The starting design is a 91-residue minibinder that lays two helices against a cAMP-binding protein of the catabolite gene activator family from a Rubrivivax bacterium. The target sequence may be one domain of that protein.

Target: MKLQSKPMTHPADEDGLALLSPAMRGVAERGAERRYRRGALLIQEGDPGGTLYFIVRGRLRAYAASADGQEFTYGIYGAGEYMGELSLDGGPRSANVIVEQAAVCRIVTRQTLEQCIAERPELAFELLAKVIHRARNLSTRARDLALGDAYSRLVPLLRDAALPQPDGTRWMPVALTQEQLAQQVGCSRTMVTKLLGDLVRGGYLRQDQRRWRLLRPLPPRW

Starting design: MSKRKRSDRNRRLMKFIFEEFIKYAFLFNLIAKIVSRLYRNSPKAREVRRKLEKLVRDFKEVEEEFLALLDFNPELREVYSRILRRYLRRR

A model of the two together, with the target as the first chain:
């Protein structure tokens, strides 16, 4: 299971300003330079936002801590990336950010960012395109996670309904529609159709005369 | 990992994904409002509006795909609604 992260593969000591698009580099160059030692807490969850951090050098980790002290890493950020965009409206920071390798950042206010957009609207289009890309990645991850959950409920339903046959397969004596399976699993018909199709392509299921036949034991996980 | 622990982790991860998606939707709207306001009376207003409308359509497509997940089961819809209400109250 992988957290939302888009790691840059560049070394931590590389100049991150050179990695930015011309528009974003112009924004970052207007930022105040700040240096941070390993272990510094750059951003604390809940603090007021309003600034954007461009990473010139270093490695930073965004995370949340649960009530029992366990940490959940949201992402790792390095040179040429920026963070803090989710609190640009001044709202509370959504995560903690800790410095894992000594870092140099350029810190830009919302006000400065708006001035840059006023000079070049292409900056806003670049930011919006990035937001779309990140939102699409979240949508894909959510769908994959939901597929796994639905599969875990589908497996026992199919296994329990199918009866052993002399040829070593298991056959369902009752015809169940994909809609009926979806109702019993507790998910959409589209989801069941996708799961059953994957199982057919994988050689686990075949449909004989509108009834399902299990050709092999179903995988325990998606 | 036990089935209970895996289920708890998946639940926490889904909540995180919903929260992040809602935040990106707010961010999209913020940036769109900023550029729309800044160029309302500009000679570039028509060009900016045209490009912005394309990006809005692209984001709406992503939103539609994401919200379709809520049809998977009532728990997902309830979780999403609770998180969304919390962010609306903060604003």
């Amino acid at each position: 299971m992988k957290l939302q992260s888009k790691p840059m593969t560049h070394p931590a000591d590389e100049d991150g300003l050179a990695l930015l698009s011309p528009a974003m580099r112009g924004v970052a160059e207007r930022g105040a330079e700040r240096r941070y030692r390993r272990g510094a807490l750059l951003i604390q969850e809940g603090d007021p936002g309003g600034t954007l951090y461009f990473i010139v050098r270093g490695r930073l980790r965004a995370y949340a801590a649960s009530a029992d002290g366990q940490e959940f890493t949201y992402g790792i950020y390095g040179a040429g990336e920026y963070m803090g965009e989710l609190s640009l409206d001044g709202g509370p920071r959504s995560a903690n950010v800790i410095v894992e390798q000594a870092a140099v950042c350029r810190i830009v206010t919302r006000q400065t960012l708006e001035q840059c957009i006023a000079e070049r609207p292409e900056l806003a289009f670049e930011l919006l395109a990035k937001v779309i890309h990140r939102a699409r990645n979240l949508s894909t991850r959510a769908r994959d996670l939901a597929l796994g959950d639905a599969y875990s409920r589908l497996v026992p339903l199919l296994r329990d309904a199918a009866l052993p046959q002399p040829d070593g397969t298991r056959w369902m004596p009752v015809a169940l529609t994909q809609e009926q399976l979806a109702q019993q699993v507790g998910c959409s018909r589209t989801m069941v159709t996708k799961l059953l199709g994957d199982l057919v392509r994988g050689g686990y299921l075949r449909q004989d005369q509108r009834r399902w036949r299990l050709l092999r034991p179903l995988p325990p996980r998606w | 990992m036990s089935k209970r622990k895996r289920s708890d982790r998946n639940r926490r991860l889904m909540k995180f994904i919903f929260e992040e998606f809602i935040k990106y939707a707010f961010l999209f709207n913020l940036i769109a409002k900023i550029v729309s306001r800044l160029y309302r009376n500009s000679p570039k207003a028509r060009e900016v509006r045209r490009k912005l409308e394309k990006l809005v359509r692209d984001f709406k497509e992503v939103e539609e795909e994401f919200l379709a997940l809520l049809d998977f089961n009532p728990e997902l819809r309830e979780v999403y609604s609770r998180i969304l209400r919390r962010y609306l109250r903060r604003r």

Both binder helices follow the target's long helical stretch from Ala124 to Ala146. The first presents Met14, Ile17, Phe21, Tyr24, Phe28 and Ile31, and the second adds Leu55, Phe59, Val62 and Leu69. Every structure and every effect on binding described here is a computational prediction, with nothing measured. Each round mutates the reference, meaning the best binder so far.

## Round 1: positions 23, 30 and 66

With p.Lys23Glu, p.Leu30Lys and p.Phe66Met, the predicted interface is likely as good as that of the starting design. Binder residue 23 keeps target Leu86 but lets go of Ser94. Lys30 gives up packing against target Leu88 and Asp89 and sits near the like-charged Arg110, while Met66 adds target Ala142 to its contact with Ser139. Gains and losses may cancel, and the reference stays.

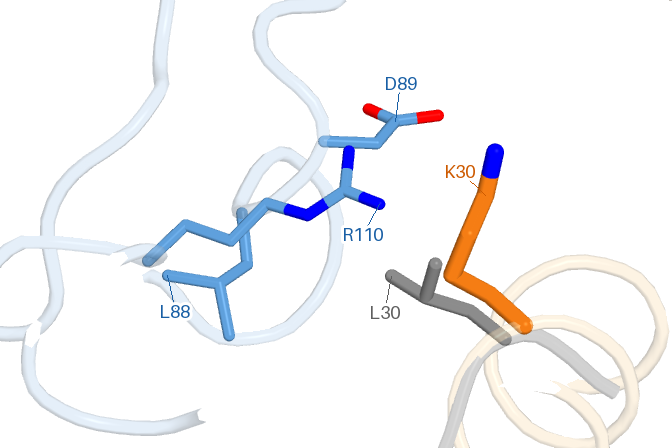
p.Leu30Lys is shown near target Leu88, Asp89 and Arg110, with the old side chain gray, the new one orange and target residues blue. In every panel, a dashed line is a polar contact in that particular model; the text goes by what most predictions agree on, which may be fewer bonds.

## Round 2: positions 4, 34 and 51

With p.Arg4Ser, p.Ile34Lys and p.Lys51Glu in place, the target is predicted to be engaged better. Ile34 only packs against target Glu114, whereas Lys34 forms a salt bridge with it, despite the nearby positive charge of target Arg110. Binder residue 51 still rests on target Phe125, now joined by binder Leu52, and residue 4 has no lasting contact in either form. The salt bridge is a plausible contributor, although its effect is not isolated. All three mutations enter the reference.

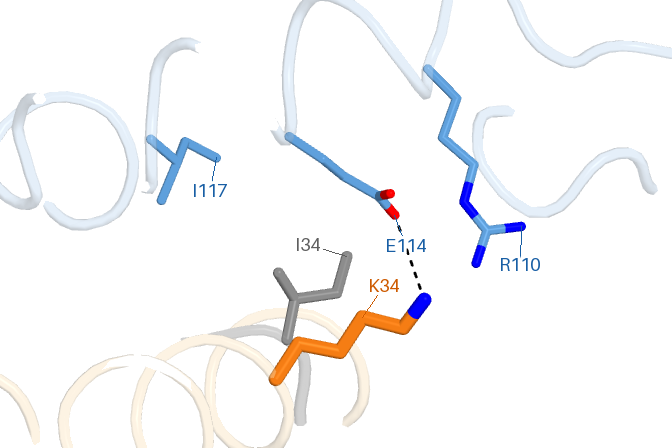
p.Ile34Lys is shown with target Arg110, Glu114 and Ile117.

## Round 3: positions 16 and 20

With p.Phe16Leu and p.Glu20Met, the binder is expected to bind more tightly. Phe16 only grazes target Tyr74 in the reference, while Leu16 packs against target Ala64. Met20 gives up the glutamate's hydrogen bond to target Ser94, but keeps Leu138 and adds packing against Tyr74, Leu86 and Ser94. Binder Lys23 takes over the hydrogen bond. A flexible, nonpolar side chain probably suits this largely hydrophobic pocket better than a carboxylate, though the two mutations share the credit. Both are carried forward.

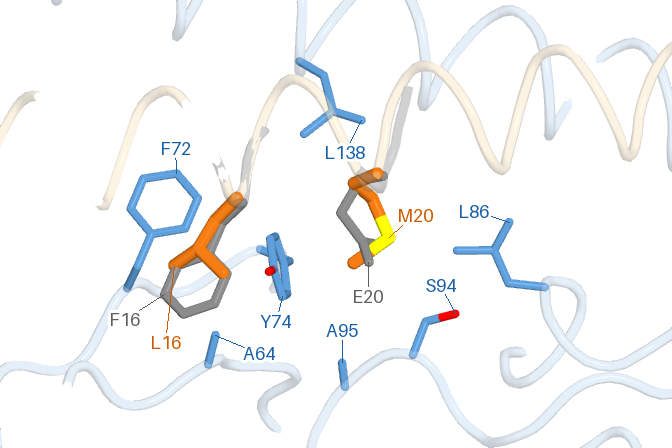
p.Glu20Met and p.Phe16Leu are shown with target Ala64, Tyr74, Leu86, Ser94 and Leu138.

## Round 4: positions 13 and 39

The modelled interface for p.Leu13Asp with p.Tyr39Phe is about equal to that of the reference, which is retained. Asp13 still touches target Phe72. Phe39 keeps its packing against target Ala118 and Pro121 but, lacking a hydroxyl, loses the hydrogen bonds to the backbone of Ile117 and Ala118. Those bonds appear dispensable here.

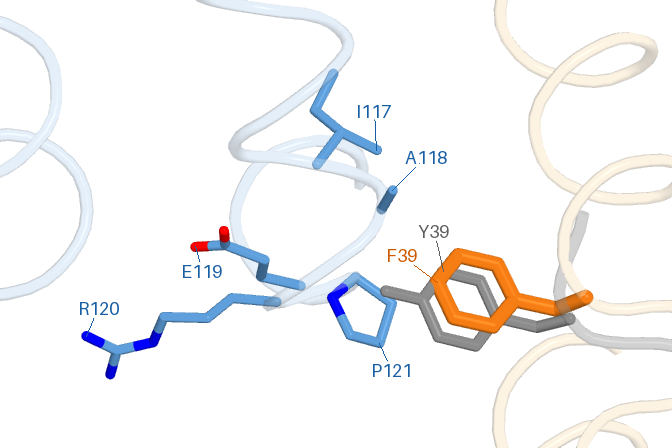
p.Tyr39Phe is shown beside the target segment from Ile117 to Pro121.

## Round 5: positions 28 and 32

A binder carrying p.Phe28Ala and p.Ala32Ile is predicted to engage the target about as well as the reference. Phe28 covers target Leu128, Val131 and Ile132, whereas alanine only brushes the first two. One helical turn away, Ile32 now packs against Leu128, so bulk added there may offset bulk removed. Neither mutation is kept.

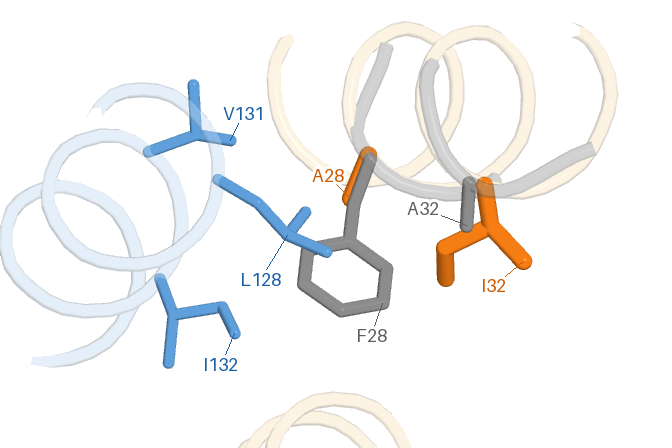
p.Phe28Ala and p.Ala32Ile are shown with target Leu128, Val131 and Ile132.

## Round 6: positions 6, 13 and 72

With p.Arg6Leu, p.Leu13Asp and p.Phe72Glu, binding is expected to be about as tight, and the reference stands. Binder residue 6 loses a marginal contact with target Ser152, and Asp13 again touches the target's Phe72. The binder's Glu72 trades packing against target Met191 for a salt bridge with Arg143. Its hydrogen bond to target Ser188 survives, as suits a bond between two backbones.

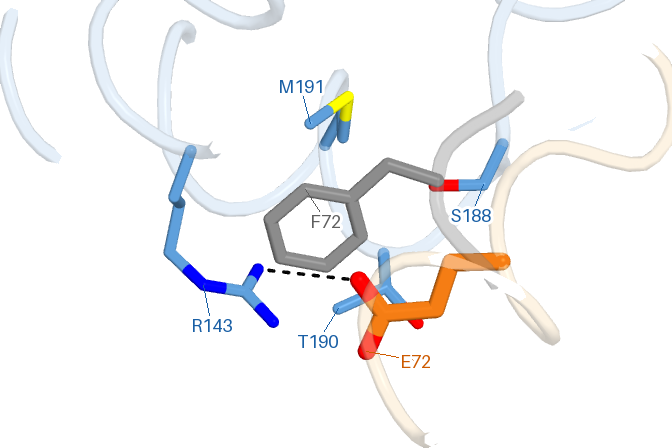
Binder p.Phe72Glu is shown with target Arg143, Ser188, Thr190 and Met191.

## Round 7: positions 28, 59 and 65

The combination of p.Phe28Lys, p.Phe59Leu and p.Glu65Ala gives a predicted interface likely worse than that of the reference, and is discarded. Lys28 keeps only target Leu128, losing Val131 and Ile132. Leu59 holds target Ile132 but loses Ala135, and Ala65 loses a hydrogen bond to target Arg143. Since alanine at 28 is tolerated alongside Ile32, the trouble may be a charge on a hydrophobic surface, or the loss of two aromatic rings together.

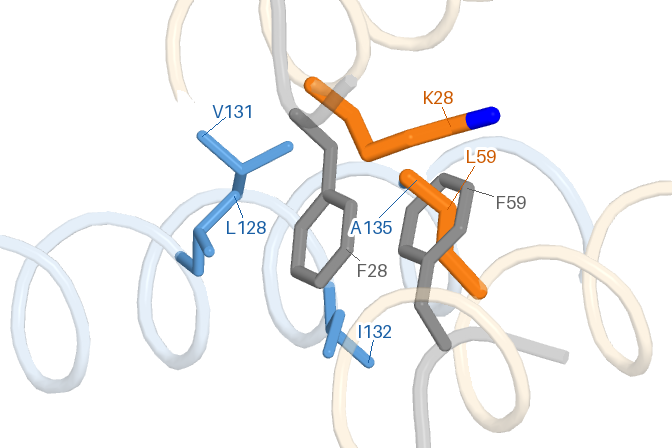
p.Phe28Lys and p.Phe59Leu are shown with target Leu128, Val131, Ile132 and Ala135.

## Round 8: positions 12, 32 and 51

With p.Arg12Glu, p.Ala32Ile and p.Glu51Ile, modelled engagement of the target is about the same, so the reference remains. Reversing the charge at binder residue 12 removes its salt bridge to target Asp68, although the two still touch. Ile32 again reaches target Leu128, and Ile51 rests on target Phe125 as lysine and glutamate do. Position 51 thus seems to accept very different chemistries.

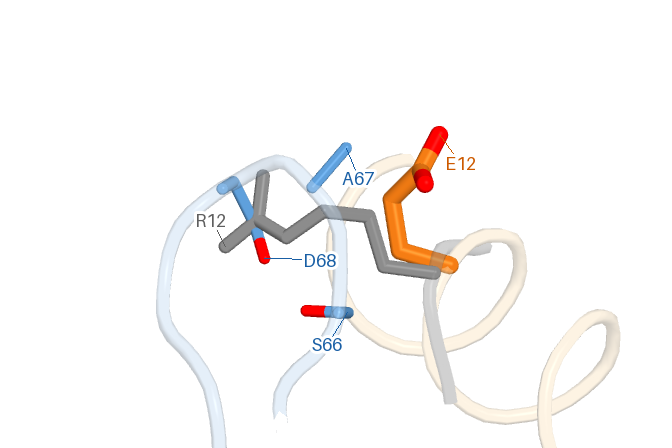
p.Arg12Glu is shown with target Ser66, Ala67 and Asp68.

## Round 9: positions 6 and 65

With p.Arg6His and p.Glu65Tyr, the binder is expected to hold about as tightly. His6 makes no lasting contact, while Tyr65 exchanges the hydrogen bond to target Arg143 for packing against Ser139. That bond therefore looks replaceable, which points toward positions 28 and 59 as the likelier cause in round 7. The reference is unchanged.

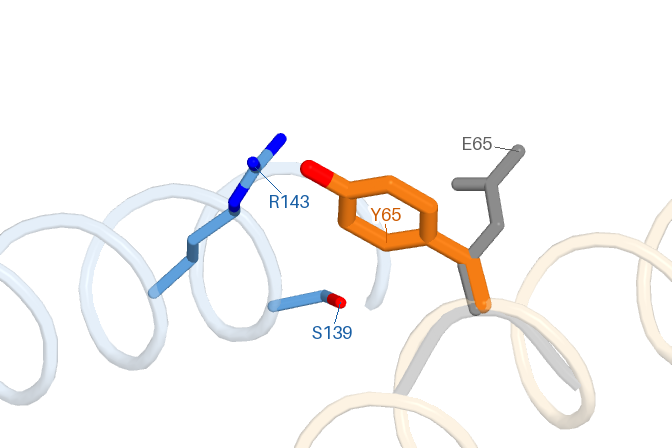
p.Glu65Tyr is shown with target Ser139 and Arg143.

## Round 10: positions 14, 20 and 35

For p.Met14Gly, p.Met20Ile and p.Val35Tyr, the computed interface is likely poorer, and none is adopted. Met14 covers target Ala142, Leu145 and Ala146, whereas glycine, which also tends to destabilize helices, scarcely reaches Leu145. The branched Ile20 keeps target Tyr74 and Leu138 but loses Leu86 and Ser94. Tyr35 adds target Ile117 to Ala124, yet binder Leu38 and Tyr39 each lose packing nearby, perhaps through crowding. Any of the three could be responsible.

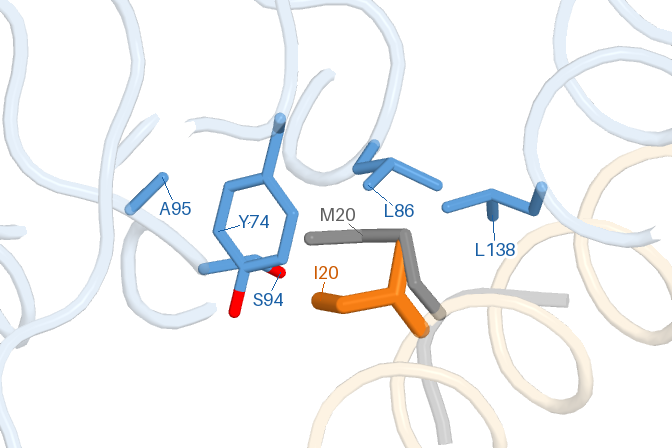
p.Met20Ile is shown with target Tyr74, Leu86, Ser94 and Leu138.

## Round 11: positions 9 and 69

With p.Arg9Lys and p.Leu69Ala in place, the target is predicted to be held about equally well. Lys9 packs against target Gln70, which arginine only skims. The smaller Ala69 loses target Ala142 but keeps Arg143. Binder Glu61 and Glu65 meanwhile form salt bridges with target Arg136, possibly making up the difference. The reference stays.

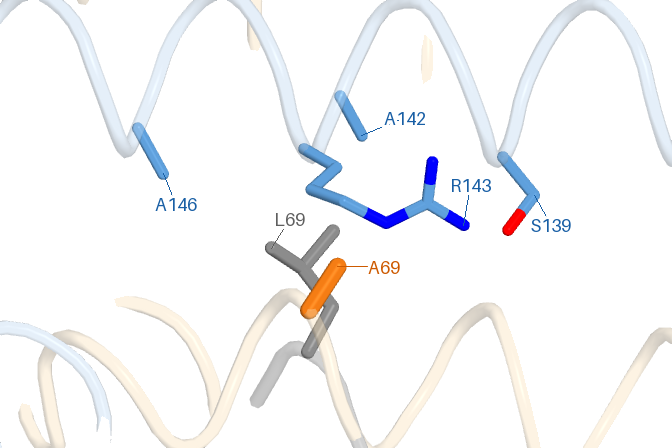
p.Leu69Ala is shown with target Ser139, Ala142, Arg143 and Ala146.

## Round 12: positions 9 and 39

With p.Arg9Glu and p.Tyr39Trp, expected affinity is about the same, and neither is kept. Glu9 remains at the fringe of target Gln70. Trp39 loses the hydrogen bonds to the target backbone but spreads across Ala118, Glu119 and Pro121. Together with round 4, this suggests that several aromatic side chains can cover this patch.

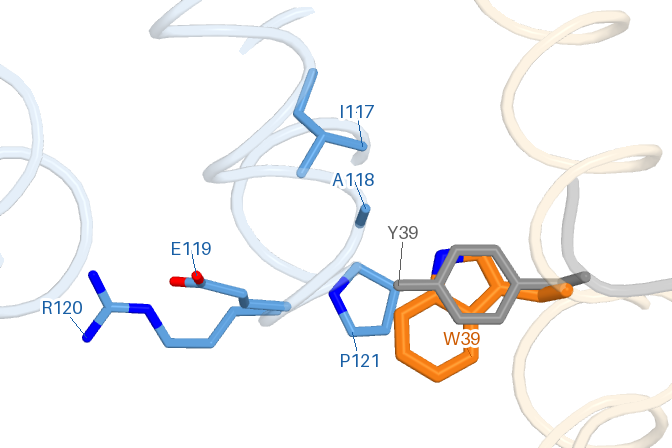
p.Tyr39Trp is shown with target Ile117, Ala118, Glu119 and Pro121.

## Round 13: positions 23, 30 and 39

The predicted interface with p.Lys23Val, p.Leu30Met and p.Tyr39Trp is likely worse than that of the reference, which stands. Val23 cannot make lysine's hydrogen bond to target Ser94 and touches Leu86 instead. Met30 meets target Asp89 as leucine does, and Trp39 lies across target Ala118 to Pro121. Because tryptophan is tolerated in round 12, position 23 is the stronger suspect. Glutamate there also loses Ser94 without an overall penalty in round 1, so polarity or context may matter more than that one contact.

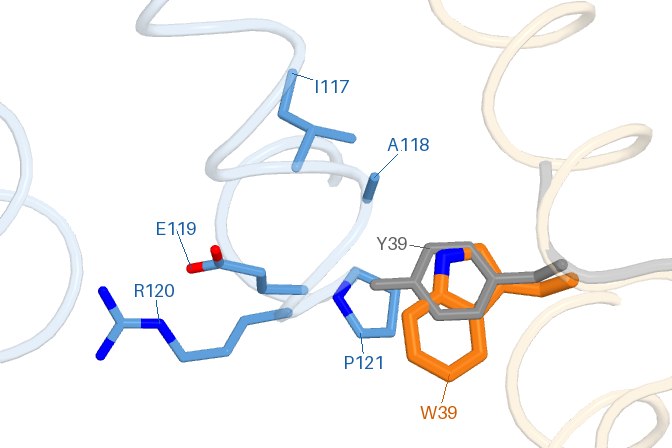
p.Tyr39Trp is shown with target Ala118, Glu119, Arg120 and Pro121.

## Round 14: positions 13 and 69

A binder with p.Leu13Val and p.Leu69Gln is modelled as engaging the target about as well as the reference. Val13 touches target Leu145 as well as Phe72. Gln69 gives up target Ala142 but hydrogen-bonds to Ser139 and the backbone of Arg143, so polar contacts can apparently replace some packing here. Neither mutation is carried forward.

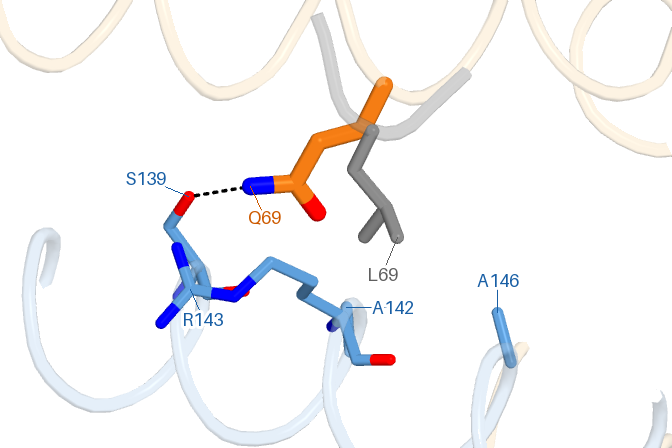
p.Leu69Gln is shown with target Ser139, Ala142 and Arg143.

## Round 15: positions 35 and 59

With p.Val35Glu and p.Phe59Pro, the binder is expected to bind far less tightly, and the pair is rejected. The model cannot place this variant reliably, so its contacts are unknown. In the reference, Val35 sits on target Ala124, and Phe59 on target Ile132 and Ala135. Glutamate would bring a charge into a nonpolar contact, and proline would probably disrupt the binder's second helix. Either could account for the result.

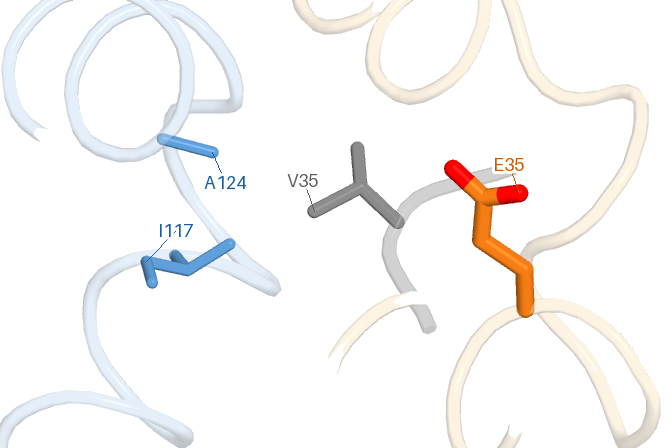
p.Val35Glu is shown with target Ile117 and Ala124, with the variant laid onto the earlier design's pose.

## Round 16: positions 23, 58 and 62

For p.Lys23Tyr, p.Asp58Ala and p.Val62Ile, the modelled interface is likely worse, and the reference is retained. Tyr23 loses the hydrogen bond to target Ser94 and only brushes that residue, Glu85, Leu86 and Asp89. Its neighbor, binder Tyr24, loses its hydrogen bond to target Glu85. Binder residue 58 is marginal in both forms, and Ile62 adds target Ile132 to Ala135 and Arg136. The disturbance around position 23 seems the likeliest cause, though it is not isolated.

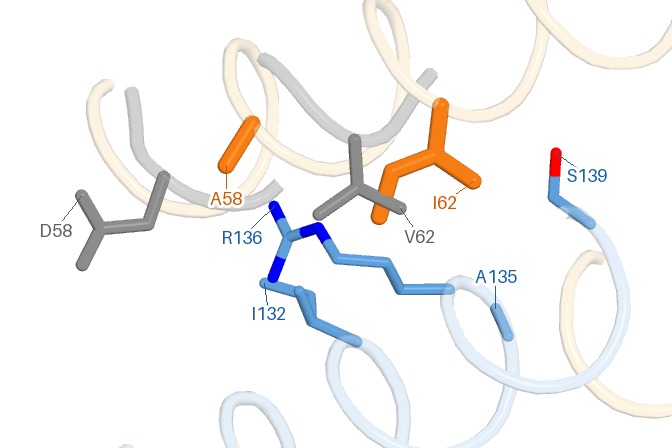
p.Val62Ile and p.Asp58Ala are shown with target Ile132, Ala135 and Arg136.

## What the target asks of a binder

The best design overall is the one from round 3, carrying p.Arg4Ser, p.Phe16Leu, p.Glu20Met, p.Ile34Lys and p.Lys51Glu. It has a confidently modelled interface and is predicted to bind better than the starting design.

Final design: MSKSKRSDRNRRLMKLIFEMFIKYAFLFNLIAKKVSRLYRNSPKAREVRRELEKLVRDFKEVEEEFLALLDFNPELREVYSRILRRYLRRR

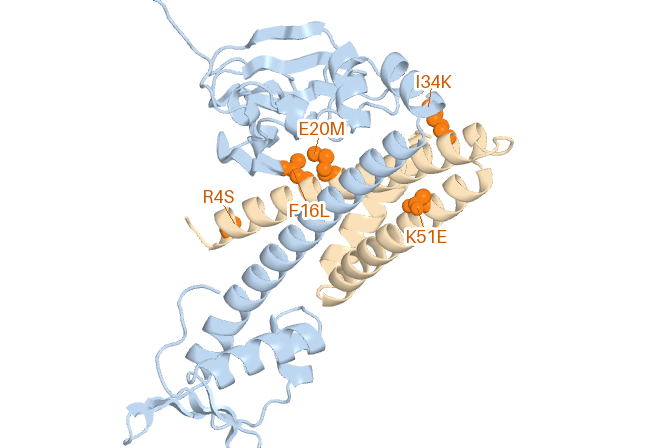
The whole final complex is shown with the target pale blue, the binder pale orange and the side chains that differ from the start as orange spheres.

The predictions favor a continuous hydrophobic face against the target's long helix. Binder Met14, Phe28, Val35 and Phe59 contribute to it, along with Ile17, Phe21, Tyr24, Ile31 and Leu55, whose roles are inferred from contacts alone. They also favor Met20, paired with Leu16, in the pocket lined by target Tyr74, Leu86 and Leu138. At the polar rim, the preferred design places Lys34 opposite target Glu114 and Lys23 beside target Ser94. Binder positions 6, 9, 12, 13, 51, 69 and 72 appear more permissive, and position 39 accepts several aromatic rings.

The changes to avoid, each judged only in combination with others, are charge at binder position 28 or 35, a bulky ring at 35, glycine at 14, isoleucine at 20, valine or tyrosine at 23, and replacement of Phe59 by leucine or especially proline.